Q: How does a binder hold on to a largely helical surface where greasy side chains lie among polar and charged ones? The target is a ribbon-helix-helix CopG domain-containing protein from an uncultured bacterium.

Target sequence: MALERLQVNIESALLKQIDEYAELLHITRTAAVSVLLSRALQAEKLTDSLSAVIDACKAGQAAREAQGSAGE

Starting minibinder, 87 residues: SSAKRELRRFIESLFDGFEAKAAEELSDIESEEEAEEILREAARAYIRAIKDHVKSDPEFRAFLSEEEMEEIVDELAEEFLRALRSQ

A: In general, it must bury the greasy groups while leaving the polar ones a partner or access to water. The structures here are computed, and so is every verdict on whether a mutation helps, hurts or leaves binding alone; nothing is measured.

Q: What does E37->R do in the binder's second helix?

A: The start has no reliable placement on the target, so E37 has no assignable partners. The variant ranks about the same. Reversing this charge leaves the placement unsettled, and the start remains the working design.

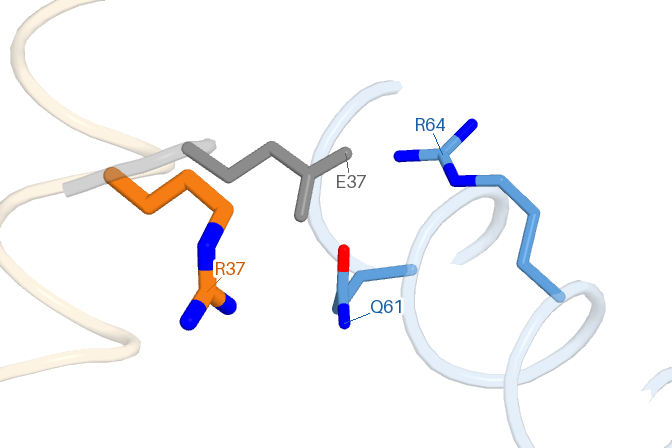
E37->R is shown with target Q61 and R64, with the old side chain gray, the new one orange and target residues blue. In every panel, a dashed line is a polar contact in that particular model; the discussion ignores those that don't recur across predictions.

Q: And A42->Y, in the same helix?

A: It ranks lower. Tyrosine is much bulkier, but with neither version convincingly docked, contacts cannot explain the drop.

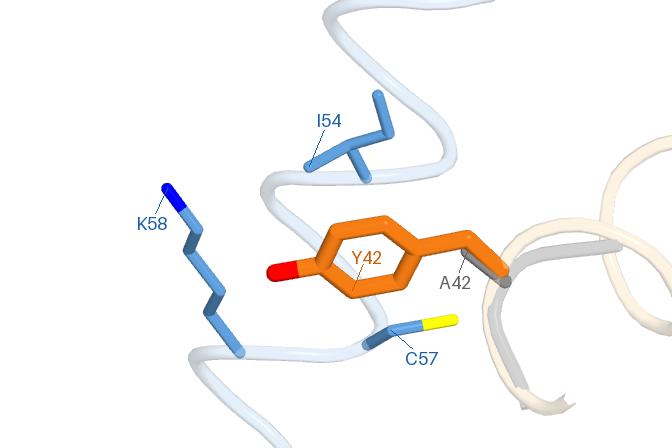
A42->Y is shown with target I54, C57 and K58, the old binder laid onto the new pose.

Q: What about S2->Q/R5->L/I38->Q, across the first two helices?

A: This variant comes out behind in the prediction. Contacts are uncertain before and after, and no mutation can be singled out.

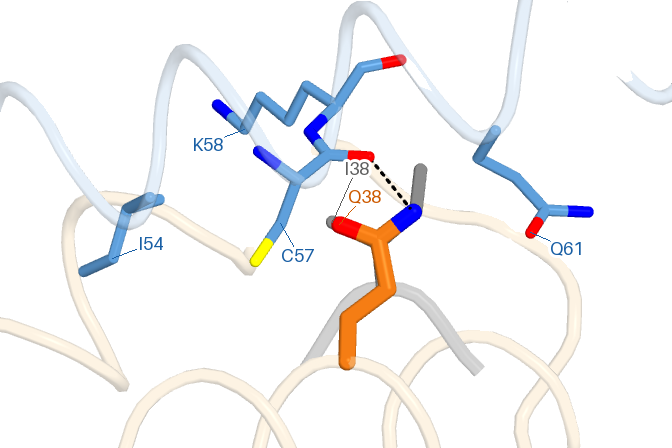
I38->Q is shown with target I54, C57, K58 and Q61.

Q: How does F10->D/E37->A/E41->A fare, in those same helices?

A: It is a poorer predicted binder, again without a dependable placement. Trading an aromatic ring for a charge could cost hydrophobic packing, but that mutation is not isolated.

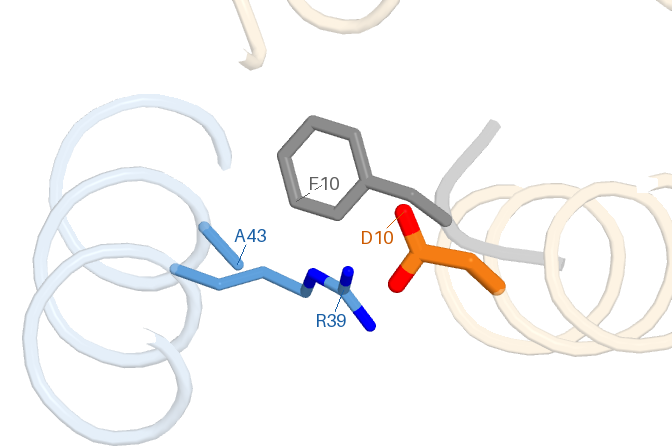
F10->D is shown with target R39 and A43.

Q: What if E34->L puts a leucine on the second helix?

A: The prediction is essentially unchanged. Neither side chain has partners that can be trusted, and E34 stays.

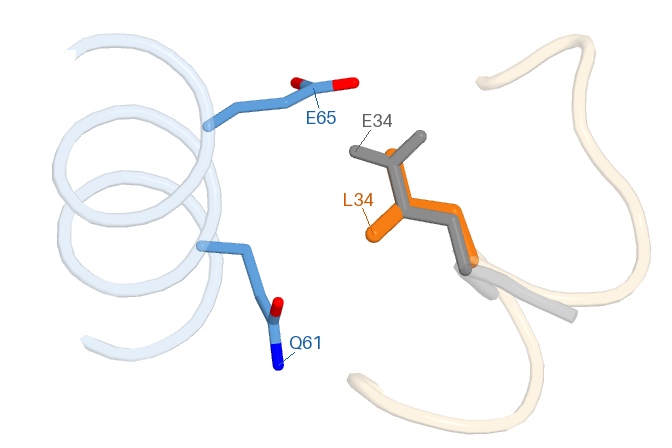
E34->L is shown with target Q61 and E65.

Q: And G17->T/L26->Y/Y46->A, in the first and second helices?

A: By the model, it is less likely to bind. The docking remains unresolved, so the cause is unclear, and the working design is still the start.

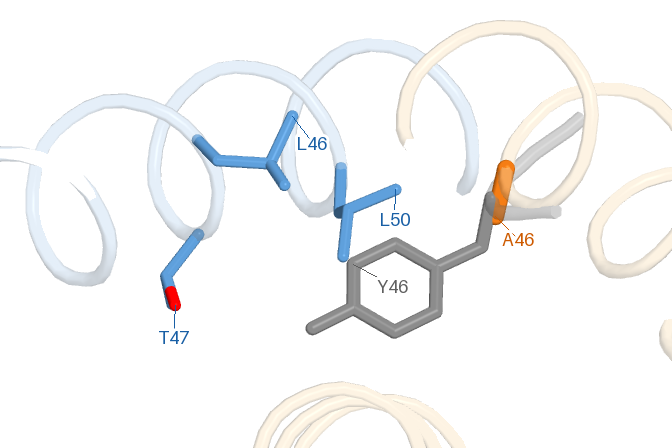
Y46->A is shown with target L46, T47 and L50.

Q: E25->K/H53->S/E59->N changes one residue in each of the three helices. What follows?

A: The old residues have no established contacts. The variant ranks higher and becomes the working design, now with a credible placement. Binder K25 forms a salt bridge with target D55, lies against I54, and hydrogen-bonds to S51 and, through backbone, K58. Binder S53 hydrogen-bonds to target Q42 and touches L46, while binder N59 meets target V35 and hydrogen-bonds to S38. These polar pairings may fix the binder's alignment, though the credit belongs to the set.

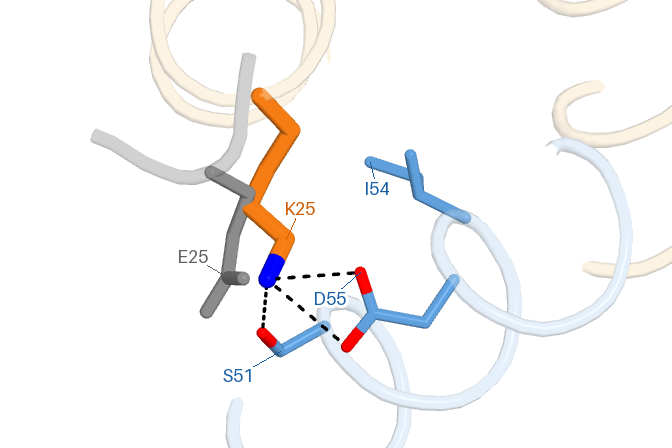
E25->K is shown with target S51, I54 and D55.

Q: With that asparagine beside target V35 and S38, what does N59->H do?

A: It ranks about level, so N59 stays. Histidine still touches V35 but loses the bond to S38, and binder A42 loses contact with target C57. Neither interaction appears decisive.

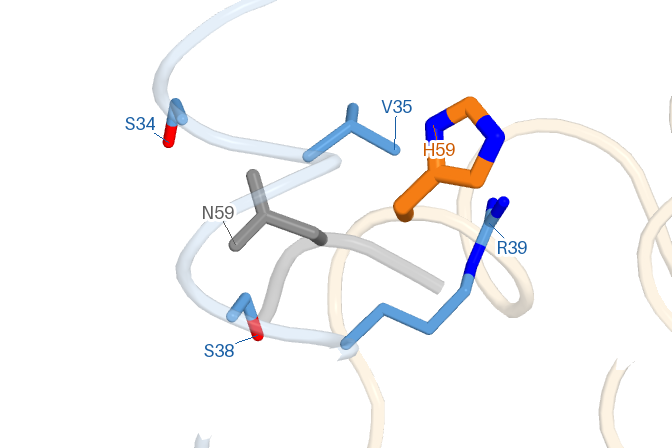
N59->H is shown with target S34, V35, S38 and R39.

Q: Next door, binder F60 only grazes target Q42. What about F60->W?

A: It is a better predicted binder and is carried forward. W60 rests against target R39 and hydrogen-bonds to Q42. The gain plausibly comes from indole's broader face and its NH donor, which phenylalanine lacks.

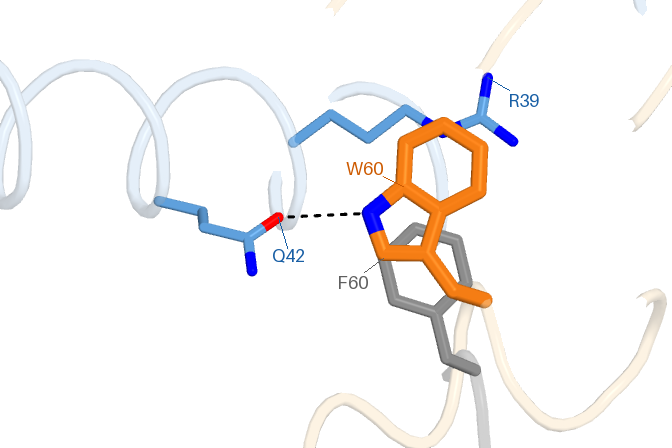
F60->W is shown with target R39 and Q42.

Q: Binder D57, in a loop, touches target Q42 and hydrogen-bonds to it. What happens with D57->G?

A: The variant comes out ahead in the prediction, and the working design takes G57. Glycine has no lasting target contact. Elsewhere, binder E6 gains packing and a hydrogen bond with target Y21, and binder N59 exchanges its bond to target S38 for a backbone hydrogen bond with R39. A more flexible loop may let the helices settle better.

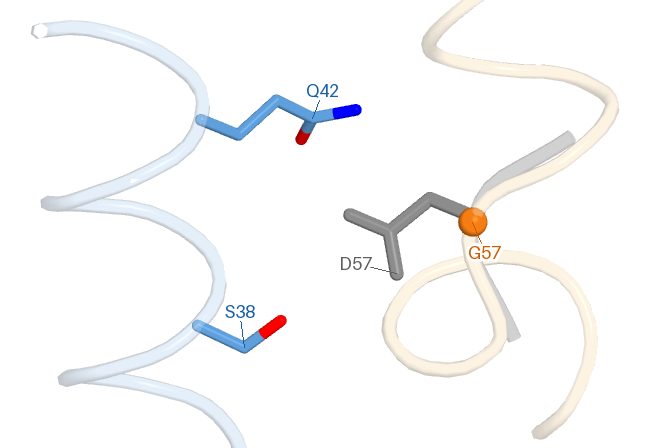
D57->G is shown with target S38 and Q42.

Q: Binder E37 now just brushes target Q61. What does E37->R do in this setting?

A: Again the ranking hardly moves, and E37 stays. R37 forms a salt bridge with target E65, but an exposed ion pair may gain little over contact with water.

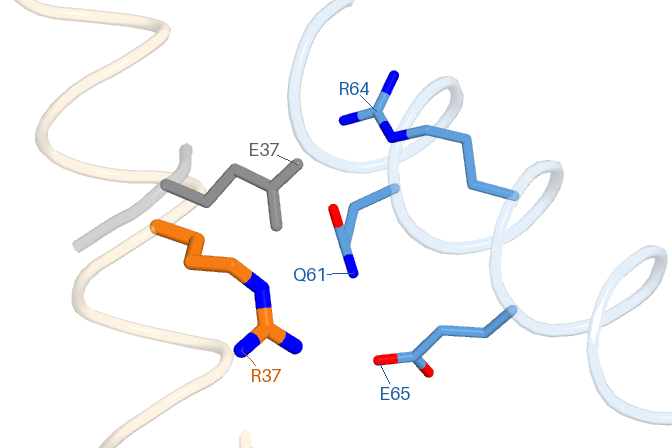
E37->R is shown with target Q61, R64 and E65.

Q: Binder Y46, on the second helix, lies against target L46 and L50. How does Y46->E fare?

A: It ranks far lower and is dropped. Glutamate keeps contact with target L50 but loses L46. The likely cost is a smaller packing surface and a charge pressed against leucine.

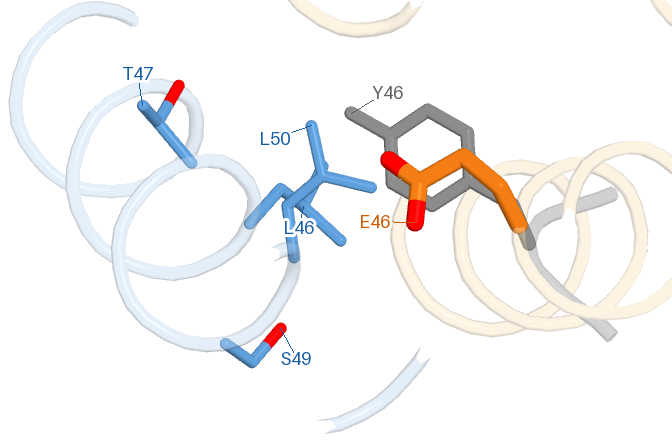
Y46->E is shown with target L46, T47, S49 and L50.

Q: What about E34->K/E41->D/P58->R?

A: Beforehand, binder E34 touches target Q61 near the like-charged E65, and binder E41 touches target C57 and pairs with R64. Binder P58, in the third helix, has no stable partner. The model finds the variant more likely to bind, and all three are kept. K34 retains Q61 and forms a salt bridge with E65, D41 preserves the glutamate's partners, and R58 reaches target M1. Binder E37 also gains a salt bridge with target R64. Turning repulsion into attraction is a plausible reason, though no variant isolates it.

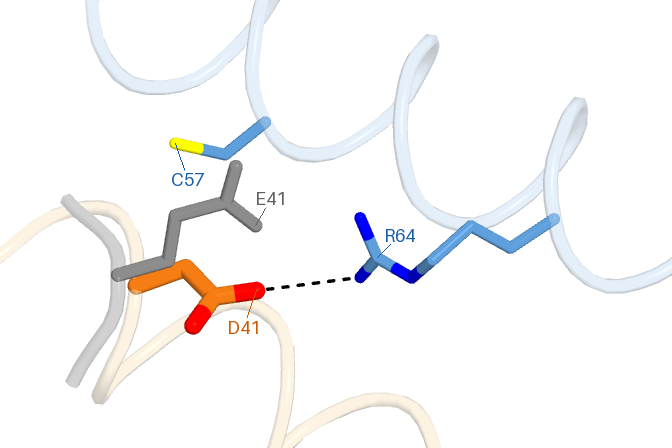
E41->D is shown with target C57 and R64.

Q: Binder A49, on the second helix, scarcely reaches target L46. What does A49->M change?

A: The prediction is roughly a tie, so alanine stays. Methionine reaches target V53, but restraining its flexible chain may offset the added contact.

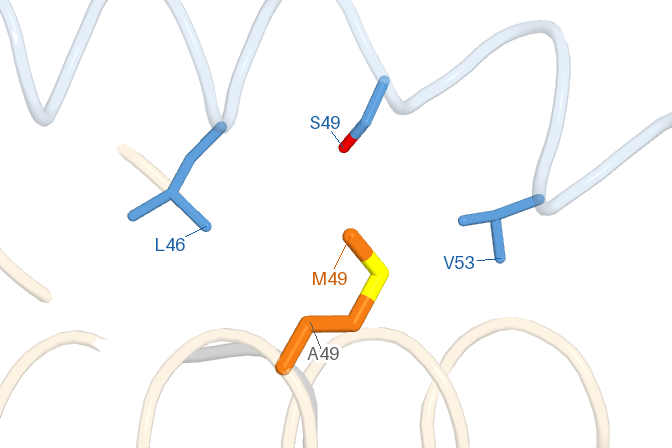
A49->M is shown with target L46, S49 and V53.

Q: One turn away, binder A45 skims target V53. And A45->M?

A: It ranks alongside the working design and is not adopted. M45 lies against target V53 and C57, so more contact here does not translate into better predicted binding.

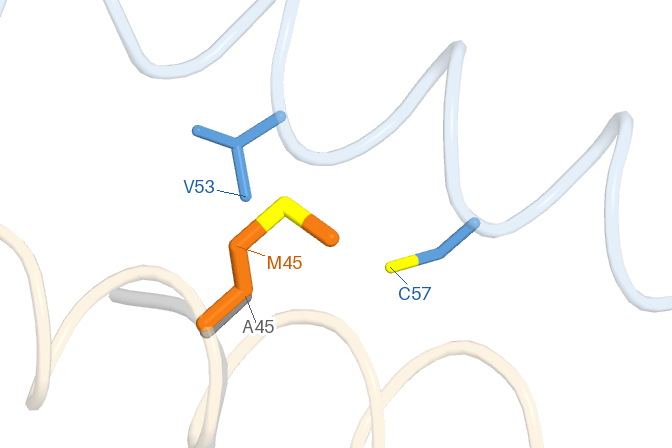
A45->M is shown with target V53 and C57.

Q: Binder F18, on the first helix, sits against target L50. What comes of F18->R?

A: It is a far poorer predicted binder, and F18 stays. The variant no longer docks reliably, which suggests that a charged side chain cannot replace the ring at this hydrophobic patch.

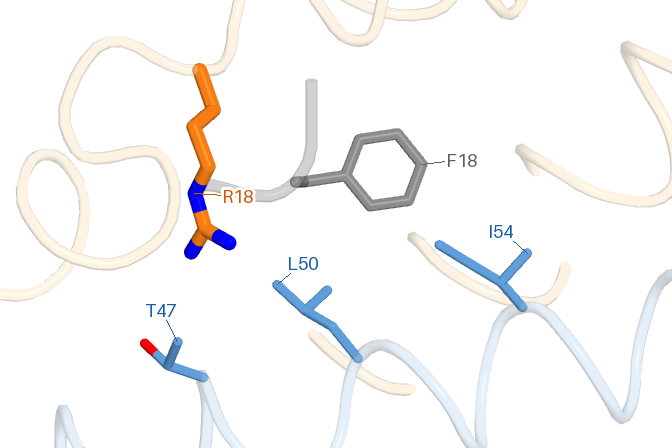
F18->R is shown with target T47, L50 and I54, the variant laid onto the earlier design's pose.

Q: Which design is best overall?

A: The one carrying E25->K/E34->K/E41->D/H53->S/D57->G/P58->R/E59->N/F60->W. It ranks far higher than the start, with a confidently predicted interface.

Final sequence: SSAKRELRRFIESLFDGFEAKAAEKLSDIESEEKAEEILRDAARAYIRAIKDSVKSGRNWRAFLSEEEMEEIVDELAEEFLRALRSQ

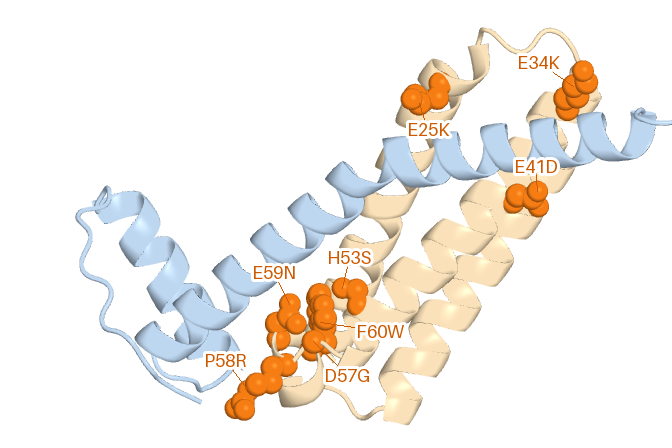
The whole final complex is shown with the target pale blue, the binder pale orange and side chains that differ from the start as orange spheres.

Q: What does this target want from a binder?

A: The predictions favor a hydrophobic center, with aromatic residues at binder positions 18 and 46 covering the patch formed by target L46 and L50. Binder F10, L14, I38, A42, I50 and F63 extend the nonpolar contact, though their individual contributions are less certain.

Around that center, they favor matched charges: lysines at binder 25 and 34 facing target D55 and E65, and acids at binder 37 and 41 facing target R64. Near target Q42, they favor neutral hydrogen-bonding residues at binder 53 and 59, tryptophan at 60 and glycine in the loop at 57. Of the retained mutations, only those last two show a benefit on their own.

Above all, they favor avoiding charge at binder 18 and 46. Methionine at 45 or 49, or arginine at 37, adds contact without a clear predicted gain.